A nanobody against an SMc04008-like domain

The site on this SMc04008-like domain-containing protein from Alphaproteobacteria mixes hydrophobic side chains with acidic and basic ones, across helices and loops. A binder has to cover the greasy surface while giving nearby charges suitable partners. All structures and outcomes described here were computed from models of the interface, and none was measured.

Target sequence: MTPEIDDKTAAAAFRRLIKHLQHRTDAQNVDLMGLAGFCRNCLGDWVSEASSGTLDREAARHAVYGMPYAEFKARYQQPATAEQLARMDASVAKNRHREELLDEALDESFPASDPPSMTEPGSKD

Starting nanobody: EVQLVESGGGLVRAGGSLRLSCAASLRTFGLRLYDFGWFRQDPGKEREFVAAIGGFTGFKSYPDSVKGRFTISKDNARNAVYLQMNNLKPEDTAVYYCAVELNFGGSERPFDYWGQGTQVTVSS

This is the structural model for those sequences.
């Protein structure tokens, strides 16, 4: 059984996380992607989504980076190497595989409830 | 290098719909690793942000001026990004540009590569 983290605790922990990432300007987004399948821009998108769009894309990024993203990009972001890109590709492939398994499970959870609008015979994967 | 070609512009009556397409020629990664955007511009004015889609997250962003009327989407199999424009108004008349942002390199700009544009004209 997974312990519940209330909203106030989650918000404080998240604020600590983004402060840490703001301090670690040496950690390139391509390396975060390669290691864990997300980066600061992903966090920005998730923040904007959670706000129901009241923080737009640039405002959400500004909150995550602690500065406008264009400024962070100019000051700290380095061109990716071939090795970094290869690790990122492999990592992103793991994200897609996991997402496909989740989608397949949801389809099986509703096998007859919808008309065959999804409806490729053998639509799996 | 990324090449972007817009199509689908034209003349349409107010209240009508139009679907713009952006064909992307991507060298190493599919659409999932780039953010895409649509912008529009009247002559003599600055480009106005119209829509963006997060390449990895799929999250869609719009300004209030088009929210509820315009929808950005992508088709990874066709390497295409779309802008569905409904309930068009004369003030939507502009040249529309597709743009892409590299998340792990590139320039000081928020979007690094741009298409040539396609004209949309909405008549009363």

Numbering runs sequentially along each chain rather than following an antibody scheme. Every mutation was made in the binder, on the current lead, which at first was the starting nanobody.

The first design paired F104V and P110A in CDR3. F104 had rested against target V30, L85 and M88, while P110 only grazed target K73. Binding was predicted to weaken. The model could not place the variant reliably; valine may be too small for that hydrophobic patch, though neither mutation was tested alone.

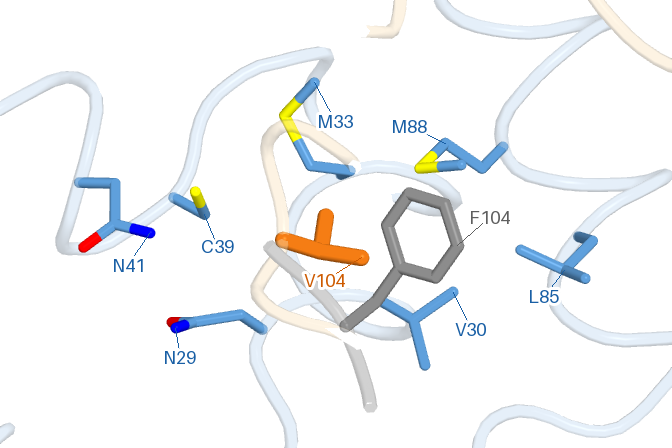
F104V near target V30, L85 and M88, with the old side chain gray, the new one orange and target residues blue. Dashes in these pictures mark polar contacts in a single prediction; a bond that most other predictions lack is treated as absent in the text.

D35P replaced a CDR1 aspartate that formed salt bridges with target R57 and R61, close to the like charge of target D45. The prediction was much looser binding. No dependable pose emerged. Proline removes the charge and constrains the backbone, and either could have mattered.

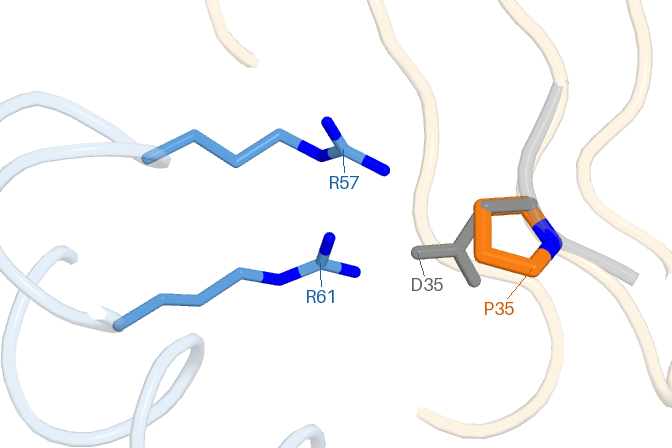
D35P beside target R57 and R61, with the variant laid onto the earlier pose.

S107E and D112W changed two CDR3 residues facing target K73, which S107 brushed and D112 held in a salt bridge. The computed verdict was impairment. The binder's placement was uncertain, but losing the salt bridge is a plausible cause.

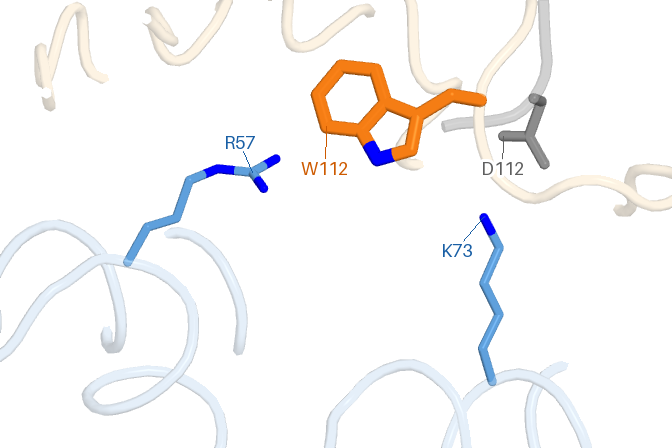
D112W near target R57 and K73, with the variant laid onto the earlier pose.

F29L shrank a CDR1 side chain lying against target L85 and D89. Binding was expected to stay about the same, and the mutation was not kept. Leucine retained only the D89 contact, suggesting that the ring contributed little.

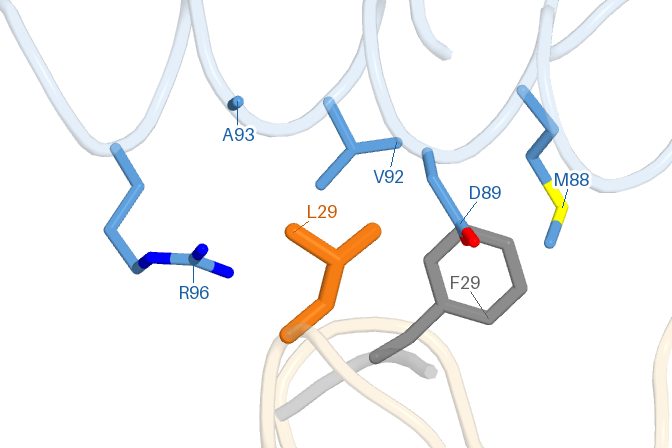
F29L near target M88, D89 and V92, with the old binder laid onto the new pose.

F56L came with S107G. In CDR2, F56 had contacted target M33, G37, C42 and N95, while S107 was marginal. This pair was flagged as probably tighter and became the current lead. The pose shifted: L56 met target M33, C42 and V92, binder A52 and S61 reached target R57, and the backbone of binder N103 hydrogen-bonded to target N29. Leucine may fit this surface better, or glycine may have let CDR3 settle.

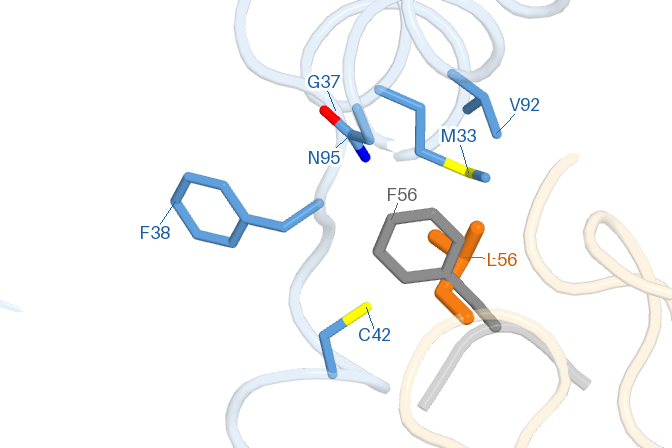
F56L among target M33, G37, C42, V92 and N95.

E101D shortened a CDR3 acid that bridged target R57 and R61 and leaned on target Y69. The modelled verdict was no real change, so E101 stayed. Aspartate bridged target R61 and K73 and hydrogen-bonded to Y69, while binder L102 and N103 lost contacts. Gains and losses apparently cancelled.

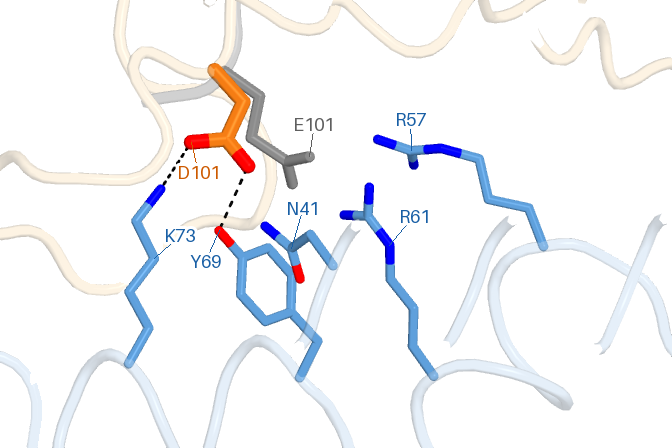
E101D among target R57, R61, Y69 and K73.

D35N and L102Y altered the aspartate bridging target R57 and R61 and a CDR3 leucine whose backbone bonded to target Y69 and K73. Predicted binding weakened. In a shifted pose, N35 scarcely reached the arginines, Y102 kept only the K73 bond, and binder L33 left target M88 and V92. The missing charge was a likely contributor, as with proline.

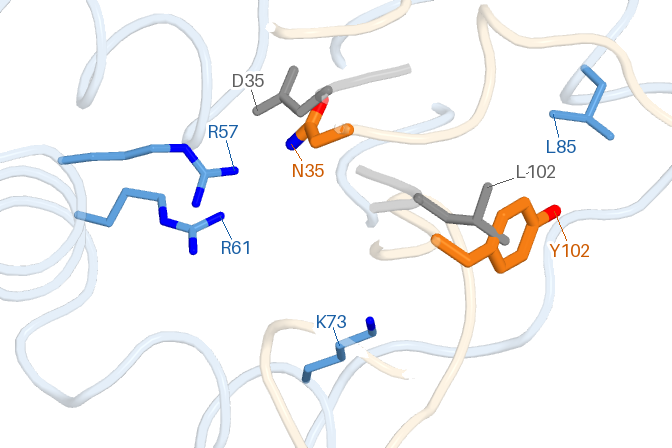
L102Y and D35N with target R57, R61, K73 and L85.

P110Q was combined with D112W. P110 now touched target A70 and made a backbone hydrogen bond to target K73, the salt-bridge partner of D112. The pair was flagged as probably far looser. Again no reliable pose was found; both designs carrying W112 pointed toward a need for the acid, without isolating it.

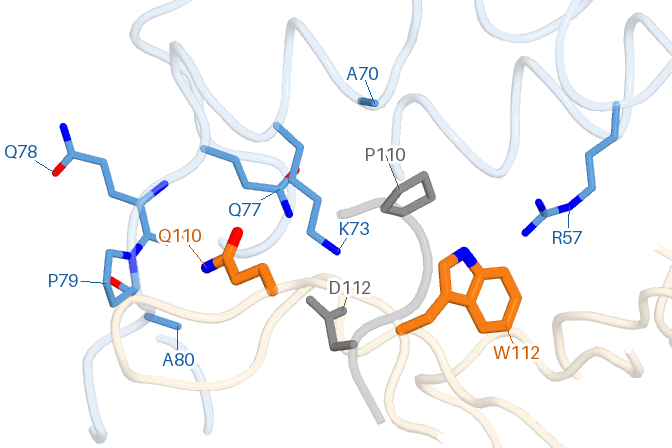
P110Q and D112W near target A70 and K73, with the variant laid onto the earlier pose.

L33I moved the branch point of a CDR1 side chain sitting against target M88 and V92. The computed verdict was improvement, and this became the current lead. Isoleucine kept both contacts, while binder R32, N103 and F104 gained contacts with target V92, C39 and M33, respectively. Its shape probably helped neighboring residues nest more closely.

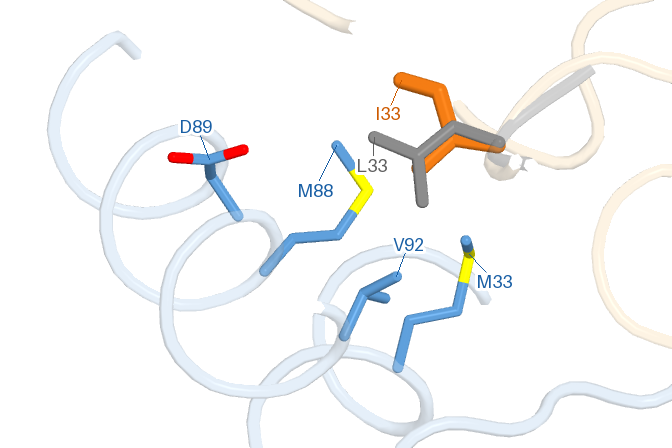
L33I beside target M33, M88, D89 and V92.

R32Y, F59H and P110Y spanned all three CDRs. R32 had lain against target V92 and the like-charged R96, F59 against target D45, S48 and E49, and P110 lightly against target K73. Binding was predicted to weaken sharply. Y32, H59 and Y110 gained hydrogen bonds to target D89, S48 and E58, respectively, while binder L102 and N103 lost backbone bonds to target Y69 and N29. These exchanges do not readily explain so large a drop.

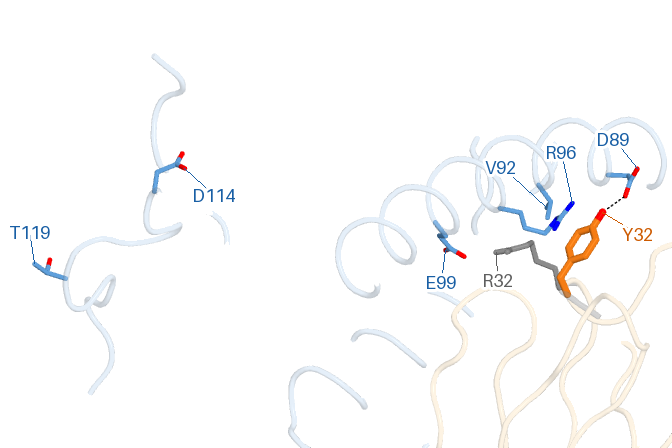
R32Y near target D89, V92 and R96.

G55V and G105Y enlarged two glycines. G55 in CDR2 had no steady contact, whereas the backbone of G105 in CDR3 bonded to target Q77. The model suggested much looser binding. The pose moved, V55 still found no partner, and Y105 merely skimmed target K73 and Q77. Either loop may need a backbone shape that glycine adopts easily.

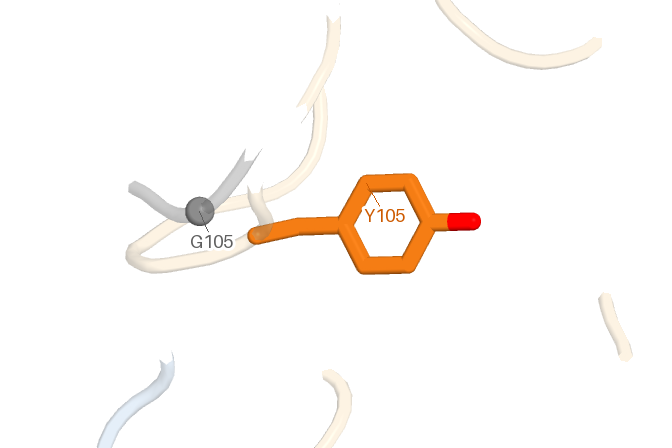
G105Y, with the old binder laid onto the new pose and no target residue close enough to draw.

G54S added a hydroxyl to a CDR2 position just brushing target D45. The predicted verdict was impairment. Serine hydrogen-bonded to D45, but the pose shifted and binder R32 and L56 both left target V92. The new bond seemingly came at the cost of hydrophobic contact.

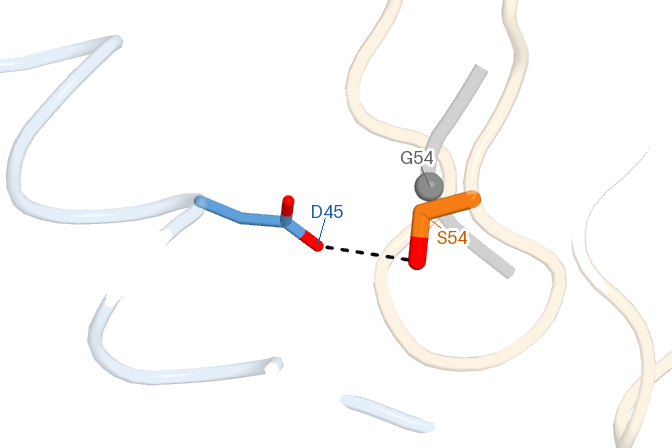
G54S beside target D45.

N103L replaced a CDR3 asparagine that contacted target C39, hydrogen-bonded to target N41 and bonded through its backbone to target N29. Binding was expected to weaken. The binder shifted, and the L103 backbone bonded to target Y69 and Q77 instead. Leucine is similar in size but has no amide, which probably anchored the loop at N41.

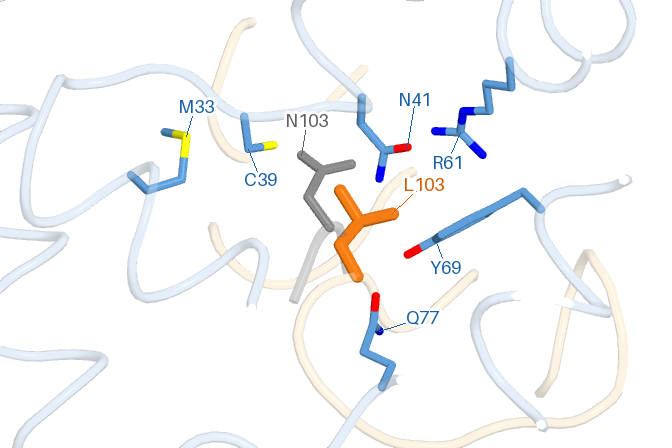
N103L among target C39, N41, Y69 and Q77.

F59E, L102M and N103F changed the ring over target D45, S48 and E49, the residue whose backbone bonded to target Y69, and that same asparagine. The set was flagged as probably much looser. In the altered pose, E59 sat near the like charge of E49, M102 lost its bond, and F103 contacted target M33, C39 and M88 without bonding to N41. Repulsion may have compounded the loss of the amide.

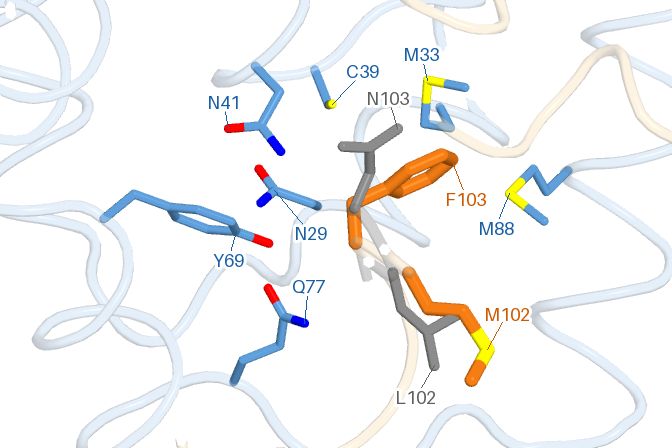
N103F and L102M near target M33, C39, N41, Y69 and M88.

G30S, G106P and P110V came together. G30 in CDR1 had no steady partner, G106 in CDR3 made a backbone bond with target Q78, and P110 grazed target K73. The computed verdict was improvement, making this the current lead. The pose shifted, with P106 against target Q78 and P79, V110 against target Y69 and A70 and backbone-bonded to K73, and binder F104 reaching target A80. S30 still made no steady contact, so closer CDR3 packing seemed the likeliest cause, though no mutation was isolated.

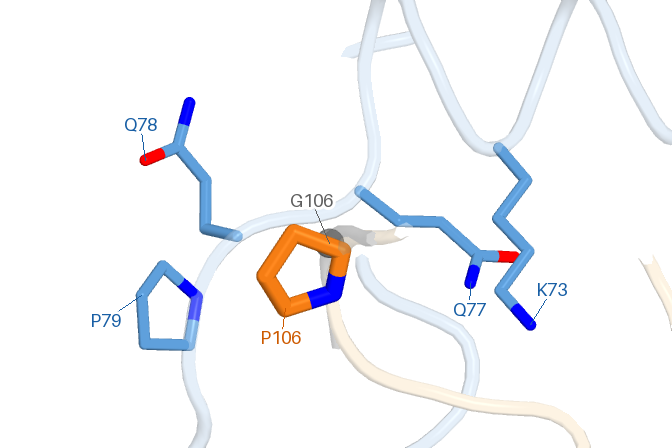
G106P near target K73, Q77, Q78 and P79.

S30D, T57S and S61D altered the uncontacted CDR1 serine and two CDR2 residues. T57 had touched target C42, D45 and W46 and hydrogen-bonded to D45, while S61 lay against target R57. Predicted binding fell steeply. S57 kept the bond but lost C42 and W46, D61 bonded to the R57 backbone without a salt bridge, and D30 grazed target V92. The lost methyl group and poorly paired charges could each have contributed.

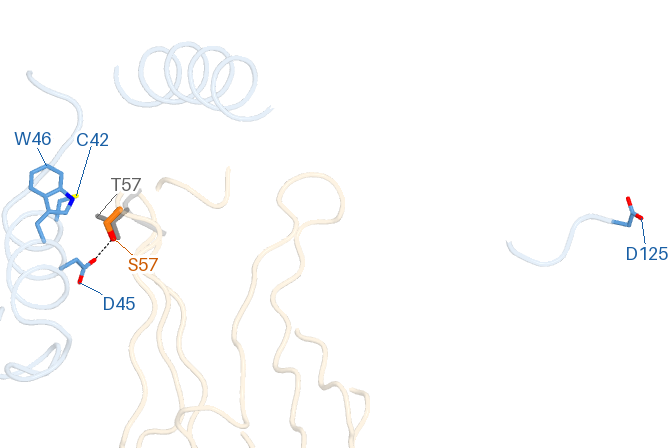
T57S beside target C42, D45 and W46.

D35N and N103L together removed the acid facing target R57 and R61 and the amide bonded to target N41. The prediction was far looser binding. N35 hardly engaged the arginines, L103 touched target M33, C39 and N41 without hydrogen bonds, and binder S61 and F111 slipped off R57 as the pose moved. Hydrophobic contact apparently could not replace the polar anchors.

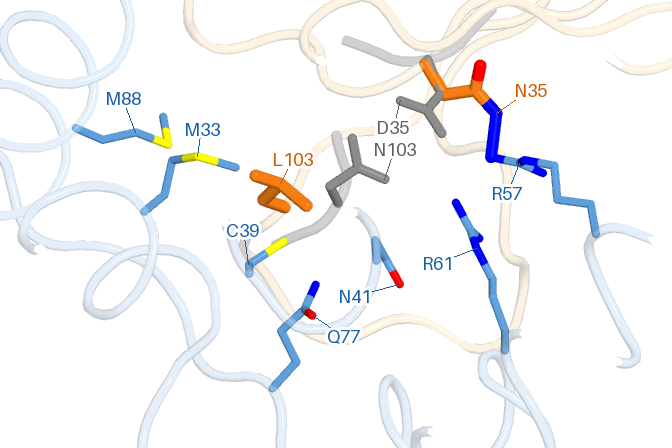
N103L and D35N near target M33, C39, N41, R57 and R61.

The best design overall carried G30S, L33I, F56L, G106P, S107G and P110V. It had a confidently modelled interface and was predicted to bind far better than the starting nanobody.

Final nanobody: EVQLVESGGGLVRAGGSLRLSCAASLRTFSLRIYDFGWFRQDPGKEREFVAAIGGLTGFKSYPDSVKGRFTISKDNARNAVYLQMNNLKPEDTAVYYCAVELNFGPGERVFDYWGQGTQVTVSS

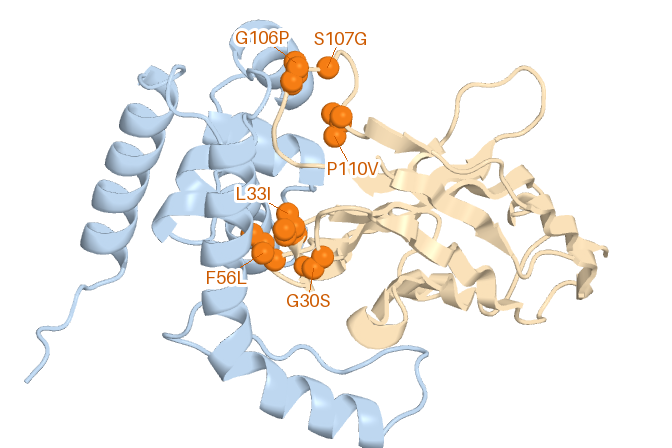
The final complex, with the target pale blue, the binder pale orange and side chains that differ from the start as orange spheres.

The predictions favored hydrophobic cover of target V30, M33, C42, L85, M88 and V92, supplied by binder I33, L56 and the F104 ring. They favored acids at binder 35, 101 and 112 facing target R57, R61 and K73, with either acid tolerated at 101, and asparagine at 103 for target N41. Binder T57 and F59 covered the helix around target D45, while compact nonpolar residues at 106 and 110 appeared to suit target P79, Y69 and A70. Many of these preferences rested on combined mutations and remain inferences.

The predictions argued against removing those polar anchors, enlarging binder G54 and, less certainly, enlarging G55 or G105 or placing an acid beside target E49. New hydrogen bonds alone were a poor guide, since the favored designs added close packing while keeping the salt bridges intact.